Editing a minibinder against the DH domain of yeast Cdc24

The starting design was a 72-residue minibinder that laid two helices against a mostly helical patch of its target, the DH domain of cell division control protein 24 (Cdc24) from Saccharomyces cerevisiae. All structures and effects on binding described here were predicted by computer, and none was measured.

Target sequence: EYVKIIKEFVATERKYVHDLEILDKYRQQLLDSNLITSEELYMLFPNLGDAIDFQRRFLISLEINALVEPSKQRIGALFMHSKHFFKLYEPWSIGQNAAIEFLSSTLHKMRVDESQRFIINNKLELQSFLYKPVQRLCRYPLLVKELLAESSDDNNTKELEAALDISKNIARSINEN

Starting design: LEEQLAQIRDLLVKQSAYERELRGQIRSIEGNNEKAPDYIVIYLRMVIREVNDLKKKEKELERMIAERRRSQ

The predicted pose of the binder on its target:
Amino acid sequence: EYVKIIKEFVATERKYVHDLEILDKYRQQLLDSNLITSEELYMLFPNLGDAIDFQRRFLISLEINALVEPSKQRIGALFMHSKHFFKLYEPWSIGQNAAIEFLSSTLHKMRVDESQRFIINNKLELQSFLYKPVQRLCRYPLLVKELLAESSDDNNTKELEAALDISKNIARSINEN
Amino acid sequence: LEEQLAQIRDLLVKQSAYERELRGQIRSIEGNNEKAPDYIVIYLRMVIREVNDLKKKEKELERMIAERRRSQ
């Protein structure tokens, strides 16, 4: 029920932040390798640093909400207050396919022993990590819908309804490429 | 209990630092005779509420630990 959904939300958000941090380590490895210019890295990983900072704070807010009774939780308000910061993902949806193709070509040209020093070192793994923001943002409306279905009228149902609309718009936006 | 208190204190350090950062951003913008964007002000209000919630939870856990120790 409601408590179990919140625990899932926190656990999966923590996992998502971790996955973004892995991707950022990969970005840094690419920068240090001199195989890709800083301009190319920006095009491939737009706003990644800012997105990580935002998602860390979003996770902290989720963790804080999970520490209080469900009747006092403000998960819906968290989406309402965070709405503007989700715009950081807009460039991500535009460039994802190009990033996969470019990085896959670059990895193909490396010697096998050199490529294995990277934290991400094969095409399937790379595709998986580059798609994680789309997957995560698309999961938010599902999680909010589950919370709404288990909420009572006294649990800020109106805020959760607004959050469902906001999260649906976020998911639609990242999928529109 | 002690692990929960440690978690609360860690979150409190992080969010208190972020509150100070947001206040600094607003102060800098207003120092340039500009109005801070509404989304930053609204977000700061949320962070202030979160810090207060953490302080309340911290005191609650401290009371519970002290009560347990007196009963031992």

On the binder's first helix, Ile8, Lys14 and Gln15 covered a nonpolar surface formed by target Ile60, Ile64 and Leu67. Binder Tyr18 rested against target Arg57, with which binder Glu21 formed a salt bridge. On the second helix, Tyr39, Ile42, Tyr43 and Met46 met target Leu78, His81, His84 and Phe85. Further along, binder Arg49 lay near target Arg74, while binder Glu50 hydrogen-bonded to target Ser61 and, with binder Leu54, touched target Ile64. Each trial edited the best design so far, called the working design, and was compared with it.

1. Leu11Arg, on the first helix, scored far below the starting design. The leucine had made only glancing contact with target Ile60, Glu63, Ile64 and Leu67, and the arginine variant could not be placed reliably on the target. A long, charged side chain probably suited this largely nonpolar spot poorly, even with a glutamate nearby.

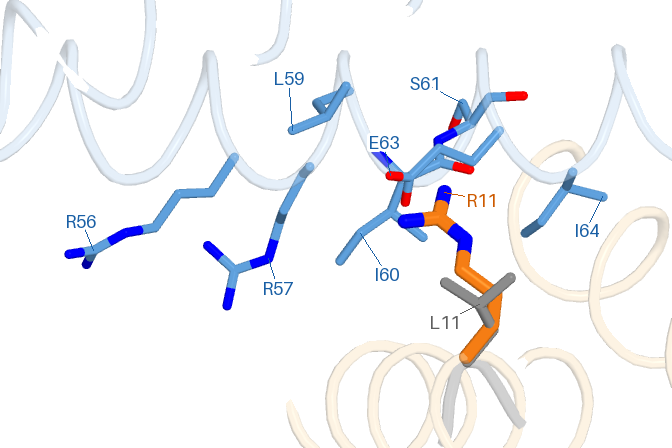
Leu11Arg is overlaid on the earlier pose near target Ile60, Glu63 and Ile64, with the old side chain in gray, the new one in orange and target residues in blue. Dashes in these pictures mark polar contacts in a single prediction; a bond that most other predictions lack is treated as absent in the text.

2. Tyr39Gly, on the second helix, scored below the working design. The tyrosine had lain against target His84 and Phe85, whereas glycine only grazed Phe85. Losing the ring's packing was the likely cost, although glycine also tends to destabilize a helix.

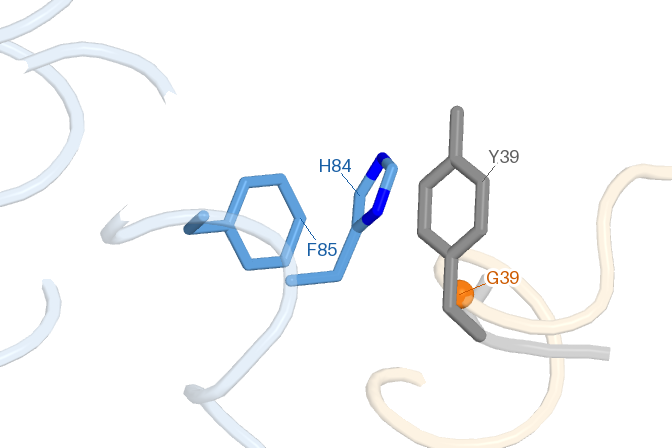
Tyr39Gly is shown with target His84 and Phe85.

3. With Tyr18Ile, the variant fell far below the working design. Tyrosine at this first-helix position had leaned on target Arg57, and no dependable pose emerged for its replacement. Isoleucine is shorter and branches close to the backbone, so it may have lacked the reach to keep that contact.

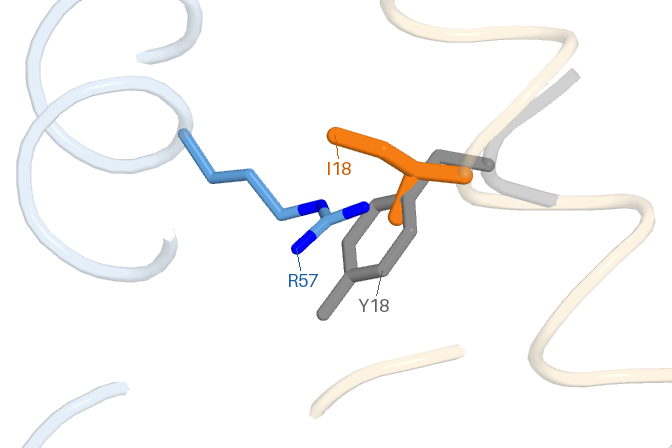
Tyr18Ile is overlaid on the earlier pose beside target Arg57.

4. Tyr18Asn also scored far below the working design. The modelled complex was too uncertain to show what replaced the ring's contact with target Arg57. Since a polar and a nonpolar substitute had fared alike, their shared shortness was a more plausible cause than polarity.

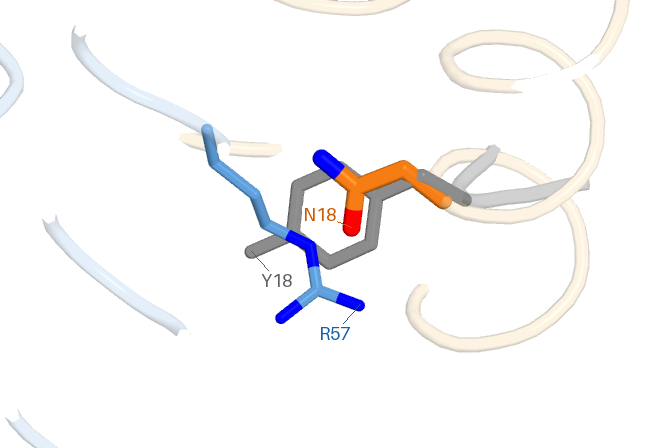
Tyr18Asn is overlaid on the earlier pose next to target Arg57.

5. The Gln15Lys variant came in far below the working design. Glutamine on the first helix had fitted against target Ile60 and Ile64, but with lysine the binder had no convincing placement. Burying a full charge against two isoleucines was presumably more costly than burying a neutral amide.

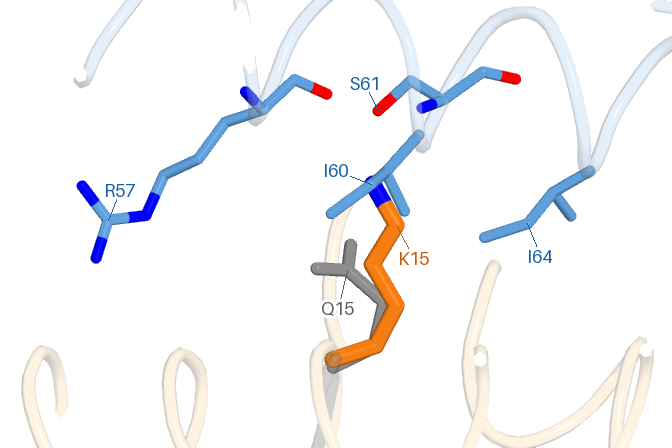
Gln15Lys is superimposed on the earlier pose with target Arg57, Ile60, Ser61 and Ile64.

6. Glu50Met, on the second helix, scored far below the working design. The glutamate had hydrogen-bonded to target Ser61 while touching both Ser61 and Ile64, and the variant gave no trustworthy pose. Methionine offers nonpolar surface but accepts hydrogen bonds poorly, which suggested that the bond to the serine mattered.

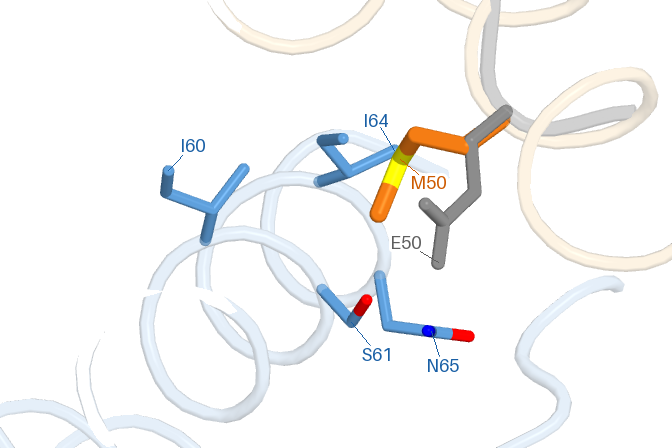
Glu50Met is overlaid on the earlier pose among target Ile60, Ser61, Ile64 and Asn65.

7. Leu11Met put the variant far below the working design. The binder again could not be positioned with confidence, and leucine's faint contacts with target Ile60, Glu63, Ile64 and Leu67 did not explain so large a drop. Charge could not be the whole story at this position, because methionine is neutral. Like arginine, it may have been too long or flexible for the space.

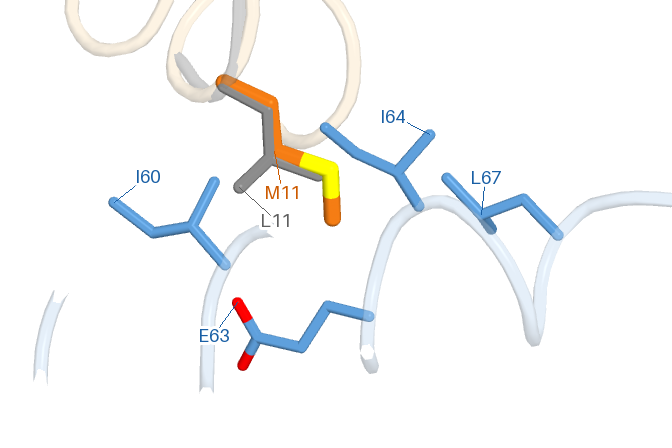
Leu11Met is superimposed on the earlier pose with target Ile60, Glu63, Ile64 and Leu67.

8. Ile42Ser, on the second helix, scored far above the working design and was carried forward. Isoleucine had simply rested on target His81, whereas serine hydrogen-bonded to it through both side chain and backbone. Elsewhere, binder Gln7 gained contact with target Leu67, and binder Tyr43 with target Ser82. The small hydroxyl side chain probably gave the histidine a polar partner while letting both helices settle closer.

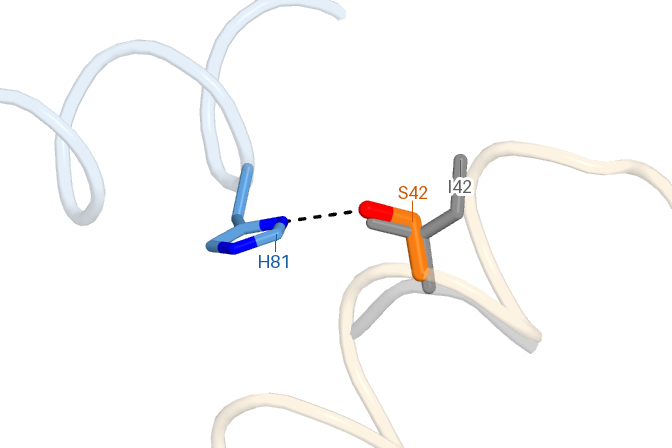
Ile42Ser is shown with target His81.

9. Adding Asp53Leu lifted the variant above the working design, and this edit was kept too. Aspartate at this second-helix position had no steady partner, but leucine lay against Lys72 of the target. Binder Arg49 gained a hydrogen bond to that lysine's backbone, while binder Ser42 lost its backbone bond to target His81. Lysine has a long hydrocarbon stem beneath its charged tip, which may explain why a nonpolar neighbor served better than an acidic one.

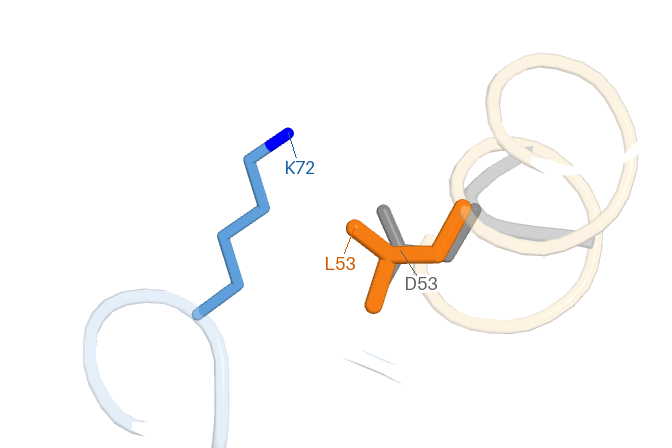
Asp53Leu is shown beside target Lys72.

10. Tyr18Gln scored about level with the working design, now carrying Ile42Ser+Asp53Leu, and was not kept. Glutamine preserved the packing against target Arg57 and added a hydrogen bond to it. It reaches further than isoleucine or asparagine, which may have helped. However, those were tested in the starting design, so the edits adopted since could also have made this position more forgiving.

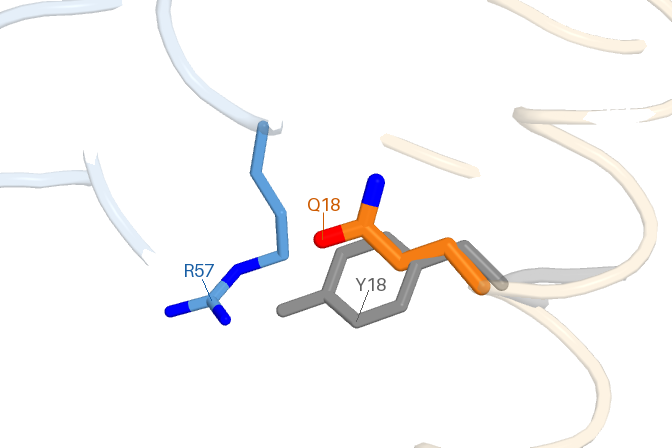
Tyr18Gln is shown with target Arg57.

11. Arg49Asp made little difference, and the working design stayed as it was. The binder's arginine had hydrogen-bonded to the backbone of target Lys72 and pressed against the target's loop residue Arg74, despite their like charges. Aspartate only brushed Arg74. Relief from repulsion may have roughly offset the lost contacts.

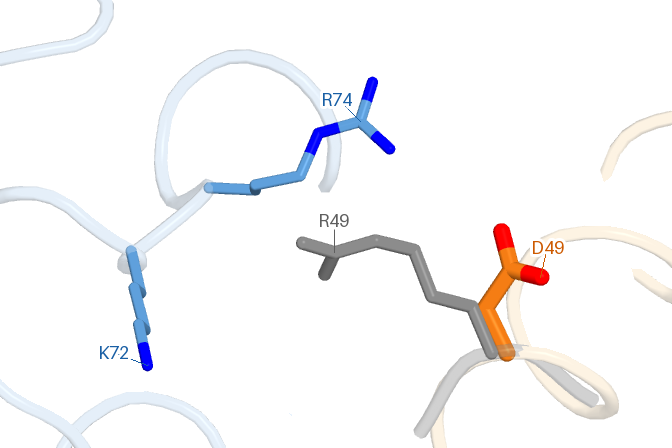
Arg49Asp is shown with target Lys72 and Arg74.

12. Arg49Glu likewise scored on a par with the working design and was set aside. The longer acid formed a salt bridge with target Arg74, and binder Ser42 regained its backbone bond to target His81, but the arginine's bond to target Lys72 was gone. One set of interactions had apparently been traded for another of similar worth.

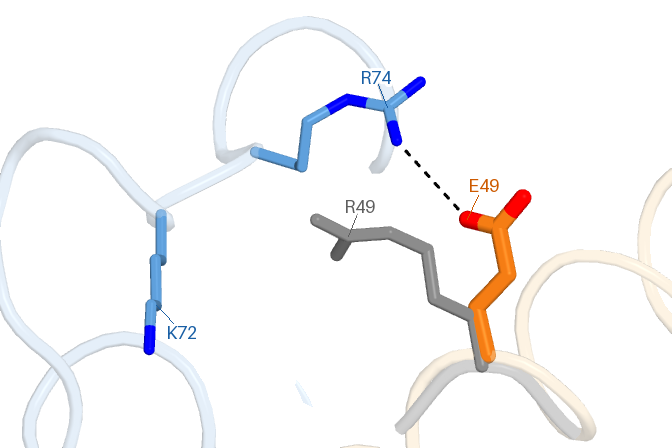
Arg49Glu is shown near target Lys72 and Arg74.

13. With Tyr18Glu, the variant scored about the same as the working design, so tyrosine remained. Glutamate still lay against target Arg57, though without a salt bridge. Binder Tyr43 gained a hydrogen bond to that arginine, while binder Leu11 lost contact with target Glu63. As with glutamine, a side chain long enough to reach the arginine seemed sufficient in this background.

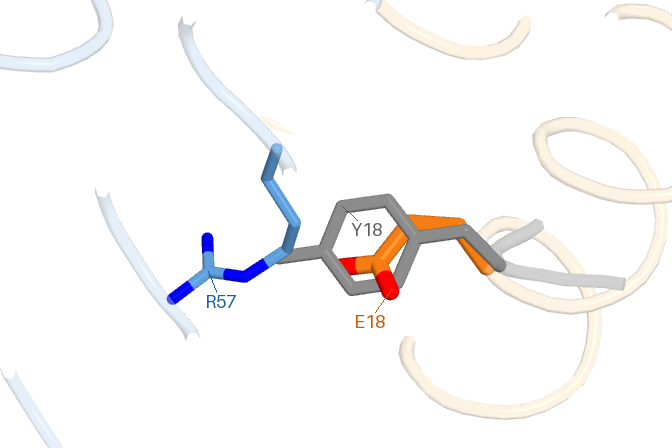
Tyr18Glu is shown beside target Arg57.

14. Leu22Asp, on the first helix, scored above the working design and was adopted. Leucine had made no lasting contact with the target, whereas aspartate formed a salt bridge with target Arg57. Arginine can engage more than one carboxylate, and the benefit probably came from adding a second acidic partner alongside binder Glu21 without giving up an existing contact.

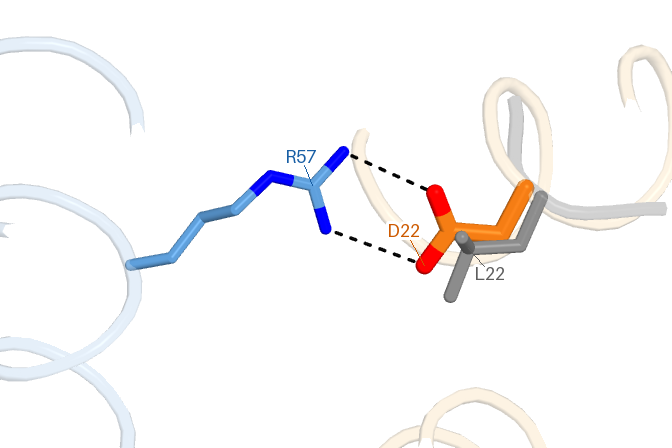
Leu22Asp is shown with target Arg57.

15. Leu11Ile scored roughly even with the working design and was not carried forward. By this stage the leucine sat against target Ile60, Glu63 and Ile64, and isoleucine retained only the Ile64 contact. A compact nonpolar side chain may have been all that was needed, although arginine and methionine had been tested in a different background.

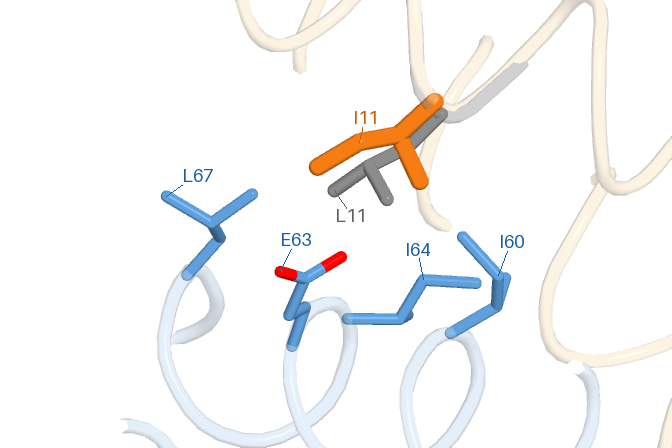
Leu11Ile is shown among target Ile60, Glu63, Ile64 and Leu67.

The best design overall carried Leu22Asp+Ile42Ser+Asp53Leu. It scored far above the starting design, and its interface was predicted with confidence.

Final design: LEEQLAQIRDLLVKQSAYEREDRGQIRSIEGNNEKAPDYIVSYLRMVIREVNLLKKKEKELERMIAERRRSQ

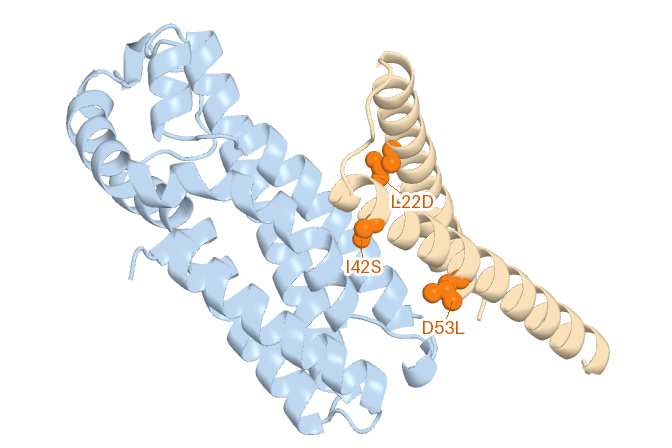
The whole final complex is shown with the target in pale blue, the binder in pale orange and the side chains of Leu22Asp+Ile42Ser+Asp53Leu as orange spheres.

For this target, the predictions favored a binder that covered the nonpolar surface and supplied partners for the polar residues around it. On the first helix, that meant a compact nonpolar residue at 11 and neutral glutamine at 15 over target Ile60 and Ile64. Target Arg57 was best served by acids at binder positions 21 and 22 and by tyrosine at 18, where glutamine or glutamate also sufficed in the improved background. On the second helix, the predictions favored an aromatic ring at 39 against target His84 and Phe85, serine at 42 for target His81, and glutamate at 50 for target Ser61. Binder Tyr43, Met46 and Leu54 supplied further packing but were never varied. Leucine was preferred to aspartate at 53, although its contact with target Lys72 was not evident in the final model, and position 49 accepted either charge. The changes to avoid, at least in the starting background, were arginine or methionine at 11, lysine at 15, isoleucine or asparagine at 18, glycine at 39 and methionine at 50.